The target is a bacterial protein containing a GP-PDE (glycerophosphodiester phosphodiesterase) domain, and the binder is a nanobody of 113 residues.

Target sequence: MPSDLWIARSGPKPLIIAHRGGAALAAENTVEALQAAACCGADAIETDIRLTKDGTFVCMHDDDLRRLCGNARAVSDVDLATLRHLLPATMTLREALAASGSLGVLLDIKLADPRQVGRILDEVAGAHAAGRTMLGLRSLELIAAARSAREDIAILAFLEEPDAARRARDAGADWFRLWQGDASPERSALVRRAGLHLAIMVGQPRSTPLPEYPPFPVGLIDREGLERLRPIGPEAILLDDPRLAAGCFGQGLPPGSDQQSMPA

Starting nanobody: EVQLVESGGGVVQPGGSLRLSCVASRITIATISMAWYRQTPGNQRDWLATILTDGLALYADSVKGRFTVSRDNAKNTVYLQMNSLRPEDTALYYCRDLRNRYWGQGTLVTVSS

Residues are numbered sequentially along each chain, without an antibody numbering scheme. All structures and binding effects described here come from computation rather than experiment.

The site is mostly helical. One stretch of the target presents Leu140, Glu141, Ala144, Ala145 and Ser148, another presents Arg166, Arg167, Asp170 and Ala171, and a loop adds Glu151. The nanobody meets the first stretch with framework residues Tyr37 and Trp47 and the end of CDR2, the second with CDR1 and CDR2, and the loop with CDR3. Each candidate is made from the working design, the best one so far, and compared with it.

## Candidate 1: Arg101Asn

The Arg101Asn variant is predicted to bind the target far worse than the starting design. Arg101, in CDR3, only grazes the target's Glu151, and with asparagine the complex cannot be modelled reliably. The substitution removes a positive charge near a carboxylate, but so faint a contact hardly explains so large a loss.

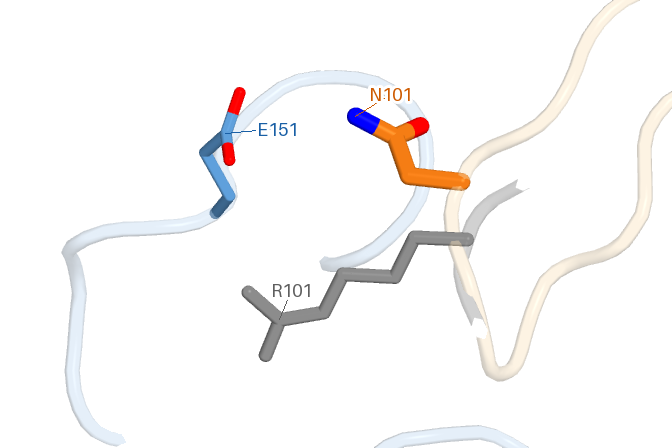
Arg101Asn near the target's Glu151, with the old side chain in gray, the new one in orange and target residues in blue. These views use one predicted model apiece and draw its polar contacts as dashes; the text counts only contacts that most of the models share.

## Candidate 2: Leu56Trp

The Leu56Trp variant is expected to bind less strongly than the working design. Leu56, in CDR2, rests against the target's Arg167, whose long side chain offers some nonpolar surface. The variant has no dependable modelled position, possibly because the bulky indole ring fits poorly here. The starting design stays.

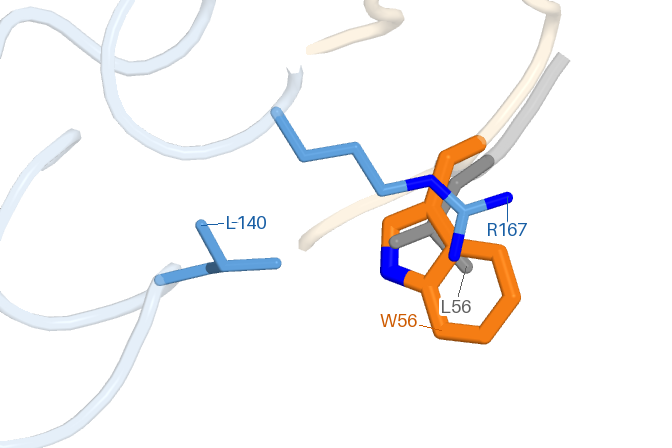
Leu56Trp with the target's Leu140 and Arg167.

## Candidate 3: Ser33Asp

For Ser33Asp, the prediction is much poorer binding. Ser33, in CDR1, forms a hydrogen bond to the backbone of the target's Asp170, and the variant yields no trustworthy complex. Aspartate cannot donate a hydrogen bond as serine does, and it would probably bring a negative charge close to an acidic residue.

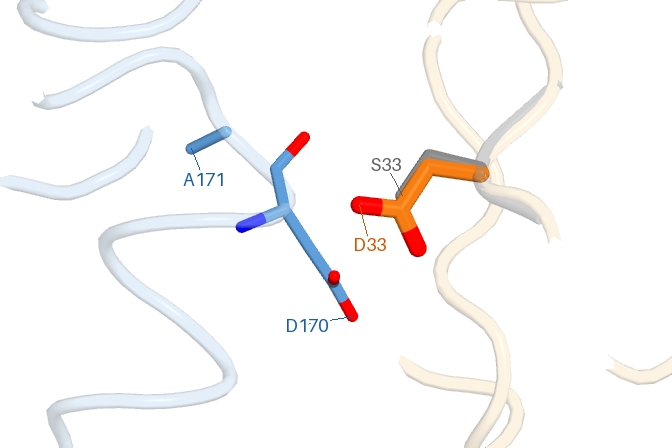
Ser33Asp, laid onto the earlier design's pose, with the target's Asp170 and Ala171.

## Candidate 4: Leu98Arg

The Leu98Arg variant is predicted to form a tighter complex than the working design. Leu98, in CDR3, has no consistent contact with the target. Arginine reaches farther, lying against the target's Arg147 and forming hydrogen bonds to Ser148 and the backbone of Ala171. These contacts may outweigh the cost of bringing two positive charges together. Leu98Arg enters the working design.

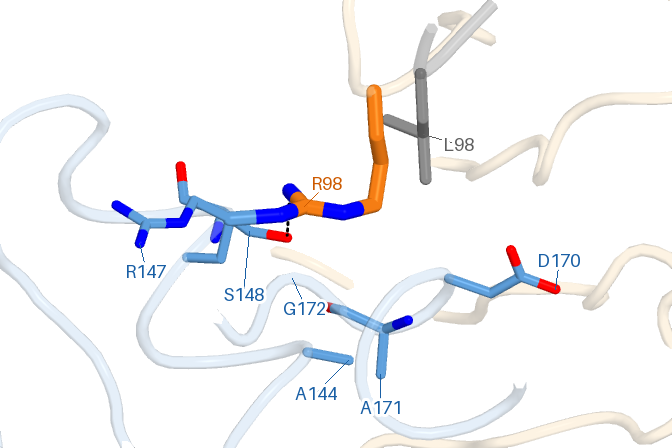
Leu98Arg with the target's Arg147, Ser148, Ala171 and their neighbors.

## Candidate 5: Leu56Trp with Arg98 in place

If Leu56Trp is made in the new working design, the nanobody is expected to bind far worse. Tryptophan lies against the target's Arg167 just as leucine does, gaining no new partner, while the binder's Ser33 loses its packing against Asp170. The larger ring may disturb how the nanobody sits. Leucine is preferred in both backgrounds and is kept.

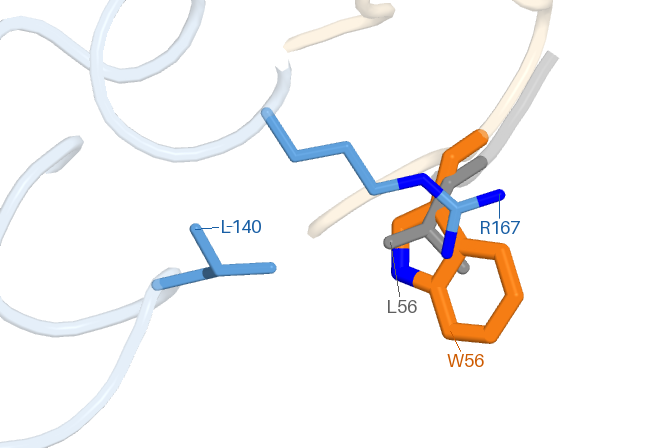
Leu56Trp in the Arg98 background, with the target's Leu140 and Arg167.

## Candidate 6: Leu52Ile

The Leu52Ile variant binds the target far worse in the prediction. Leu52, in CDR2, fits against the target's Arg167 and Asp170, whereas the isoleucine variant cannot be placed with confidence. The two residues are equal in size, but isoleucine branches closer to the backbone, which suggests that shape matters here.

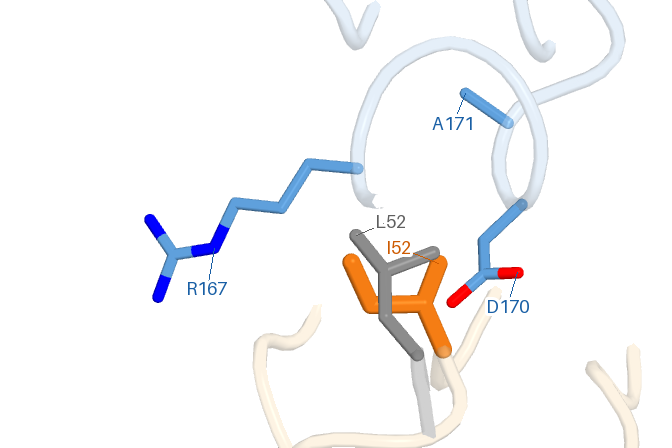
Leu52Ile with the target's Arg167, Asp170 and Ala171.

## Candidate 7: Leu52Val

It appears from the modelling that the Leu52Val variant binds much less strongly than the working design. Leucine's contacts with the target's Arg167 and Asp170 again give way to an uncertain complex. Valine shares isoleucine's branching at the beta carbon and is shorter, so nonpolar character alone seems insufficient. Leu52 remains.

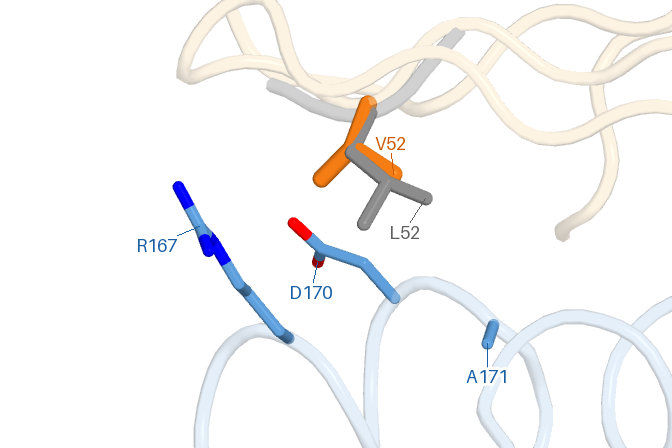
Leu52Val, laid onto the earlier design's pose, with the target's Arg167, Asp170 and Ala171.

## Candidate 8: Arg96Lys

With Arg96Lys, predicted binding is essentially unaffected. Arg96, in CDR3, forms a salt bridge with the target's Glu151, and lysine preserves it, so either long, positive side chain seems to serve. The binder's Ser33 loses its packing against Asp170 at no evident cost, which makes that loss a doubtful explanation for candidate 5. The working design retains Arg96.

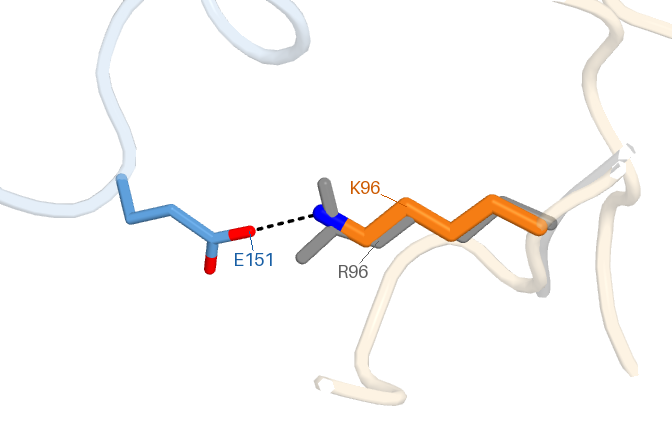
Arg96Lys with the target's Glu151.

## Candidate 9: Thr53Asn

The Thr53Asn complex is computed to be far less tight than that of the working design. Thr53, in CDR2, packs against the target's Asp170 and hydrogen bonds to it through both side chain and backbone. Asparagine keeps the packing and the side-chain bond but loses the backbone bond. A polar side chain is apparently not enough to reproduce threonine's hold, and the substitution is dropped.

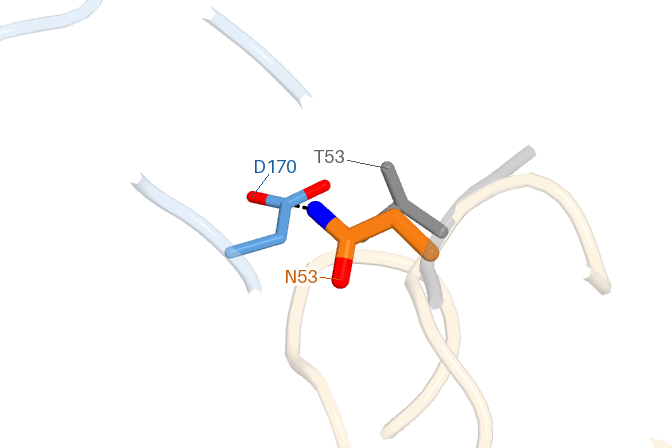
Thr53Asn with the target's Asp170.

## Candidate 10: Leu58Ser

If Leu58Ser is made, the nanobody is predicted to bind much worse. Leu58, in CDR2, covers the target's Leu140 and Glu141, and with serine no convincing arrangement emerges. A small, polar side chain probably cannot replace the nonpolar contact between the two leucines.

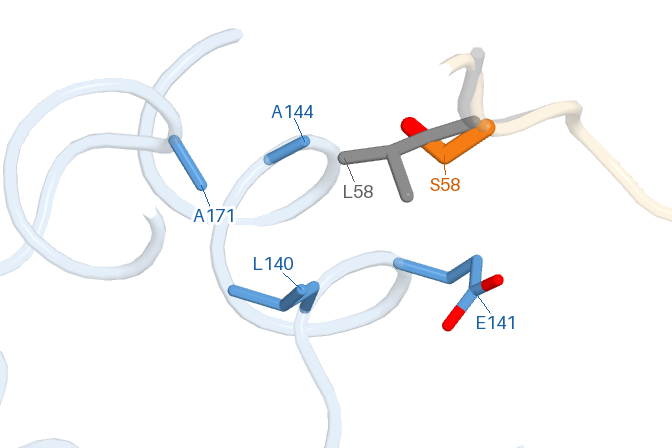
Leu58Ser, laid onto the earlier design's pose, with the target's Leu140, Glu141, Ala144 and Ala171.

## Candidate 11: Arg98Met

The Arg98Met variant is predicted to bind better than the working design. Methionine gives up arginine's packing against the target's Arg147 and its hydrogen bonds to Ser148 and Ala171, and merely brushes Ser148. The binder's Ser33 also stops packing against Asp170.

One plausible benefit is that a neutral side chain removes the repulsion from Arg147. Leucine is neutral too, however, and fares worse than either replacement, so charge cannot be the whole explanation. Methionine and arginine are both long and flexible, and may fit this space better, although the contacts do not establish this. Met98 is carried forward.

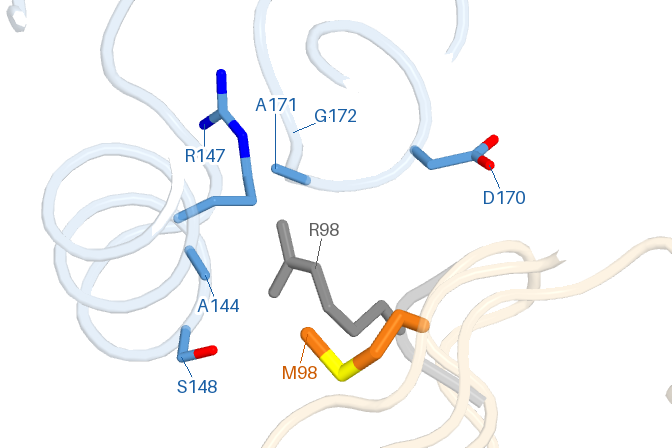
Arg98Met with the target's Arg147, Ser148, Ala171 and their neighbors.

## Candidate 12: Thr53Ile

The Thr53Ile variant is expected to bind far less strongly than the working design. Isoleucine still touches the target's Asp170, but both hydrogen bonds disappear. It branches like threonine yet lacks the hydroxyl, probably leaving the carboxylate against a nonpolar surface with nothing in compensation. Thr53 stays.

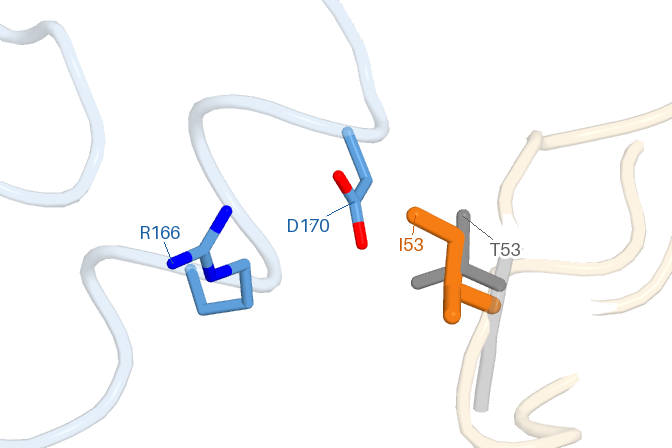
Thr53Ile with the target's Arg166 and Asp170.

## Candidate 13: Arg101Gly

For Arg101Gly, the computed result is little change in binding. In the current working design, Arg101 lies against the target's Glu151 and forms a salt bridge with it, while glycine makes no lasting contact. That bridge seems dispensable, perhaps because the binder's Arg96 also pairs with Glu151.

Lost charge alone is therefore a poor explanation for candidate 1. Both the replacement and the background differ, and the contacts do not reveal which matters. Arg101 is retained.

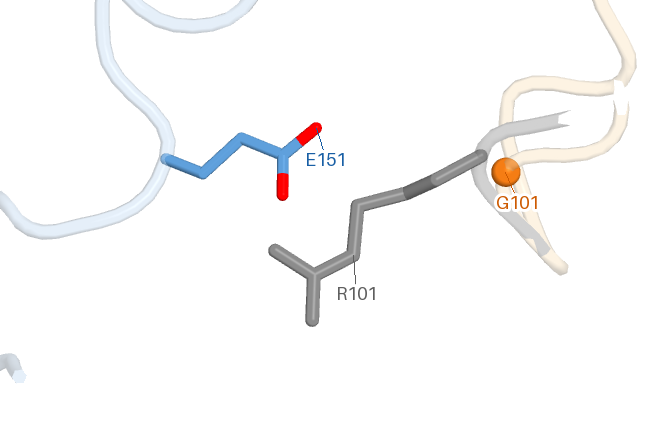
Arg101Gly near the target's Glu151.

## Candidate 14: Thr53Arg

The Thr53Arg complex is predicted to be about as tight as that of the working design. Arginine keeps the packing against the target's Asp170 and exchanges threonine's hydrogen bonds for a salt bridge, while the binder's Asp54 loses its packing against Arg167. Charge pairing may supply the compensation that asparagine and isoleucine lack. With no clear gain, Thr53 remains.

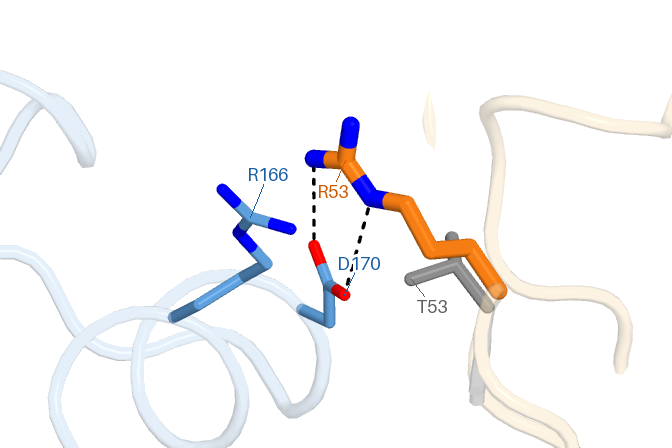
Thr53Arg with the target's Arg166 and Asp170.

## The final design

The best design is candidate 11, which differs from the start only by Leu98Met, reached by way of arginine. It is predicted to bind far better than the starting nanobody, and its modelled interface is moderately confident.

Final nanobody: EVQLVESGGGVVQPGGSLRLSCVASRITIATISMAWYRQTPGNQRDWLATILTDGLALYADSVKGRFTVSRDNAKNTVYLQMNSLRPEDTALYYCRDMRNRYWGQGTLVTVSS

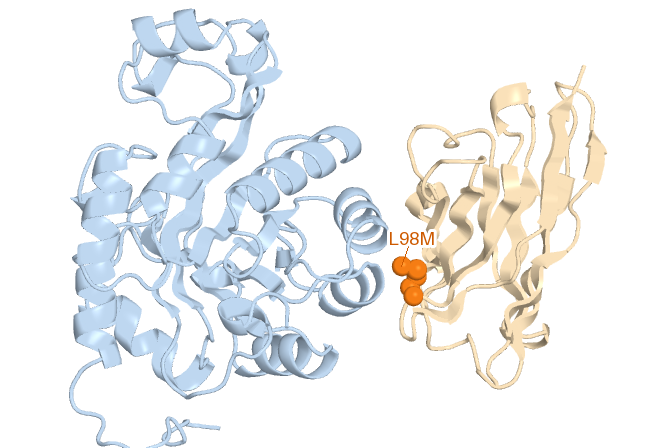
The whole final complex, with the target in pale blue, the binder in pale orange and the side chain that differs from the start, Met98, as orange spheres.

## What the target wants from a binder

The predictions favor leucine at binder positions 52, 56 and 58, covering the target's Arg167, Asp170, Leu140 and Glu141. Around Asp170, they favor a small hydrogen-bond donor at 33 and either threonine or arginine at 53. Opposite Glu151, arginine and lysine serve about equally at 96, and the salt bridge from 101 appears optional in the final background. At 98, beside Arg147 and Ser148, a long, flexible side chain does best, with neutral methionine ahead of arginine.

The modelled interface also includes the binder's Tyr37 hydrogen bonding to Ser148, Trp47 covering Ala144, Ala145 and Ser148, and Asp54 forming a salt bridge with Arg167. None of these was varied, nor was the binder's Arg99, which sits near the like charge of the target's Arg166.

The predictions argue against aspartate at 33, beta-branched residues at 52, asparagine or isoleucine at 53, tryptophan at 56, serine at 58 and, at least in the starting background, asparagine at 101.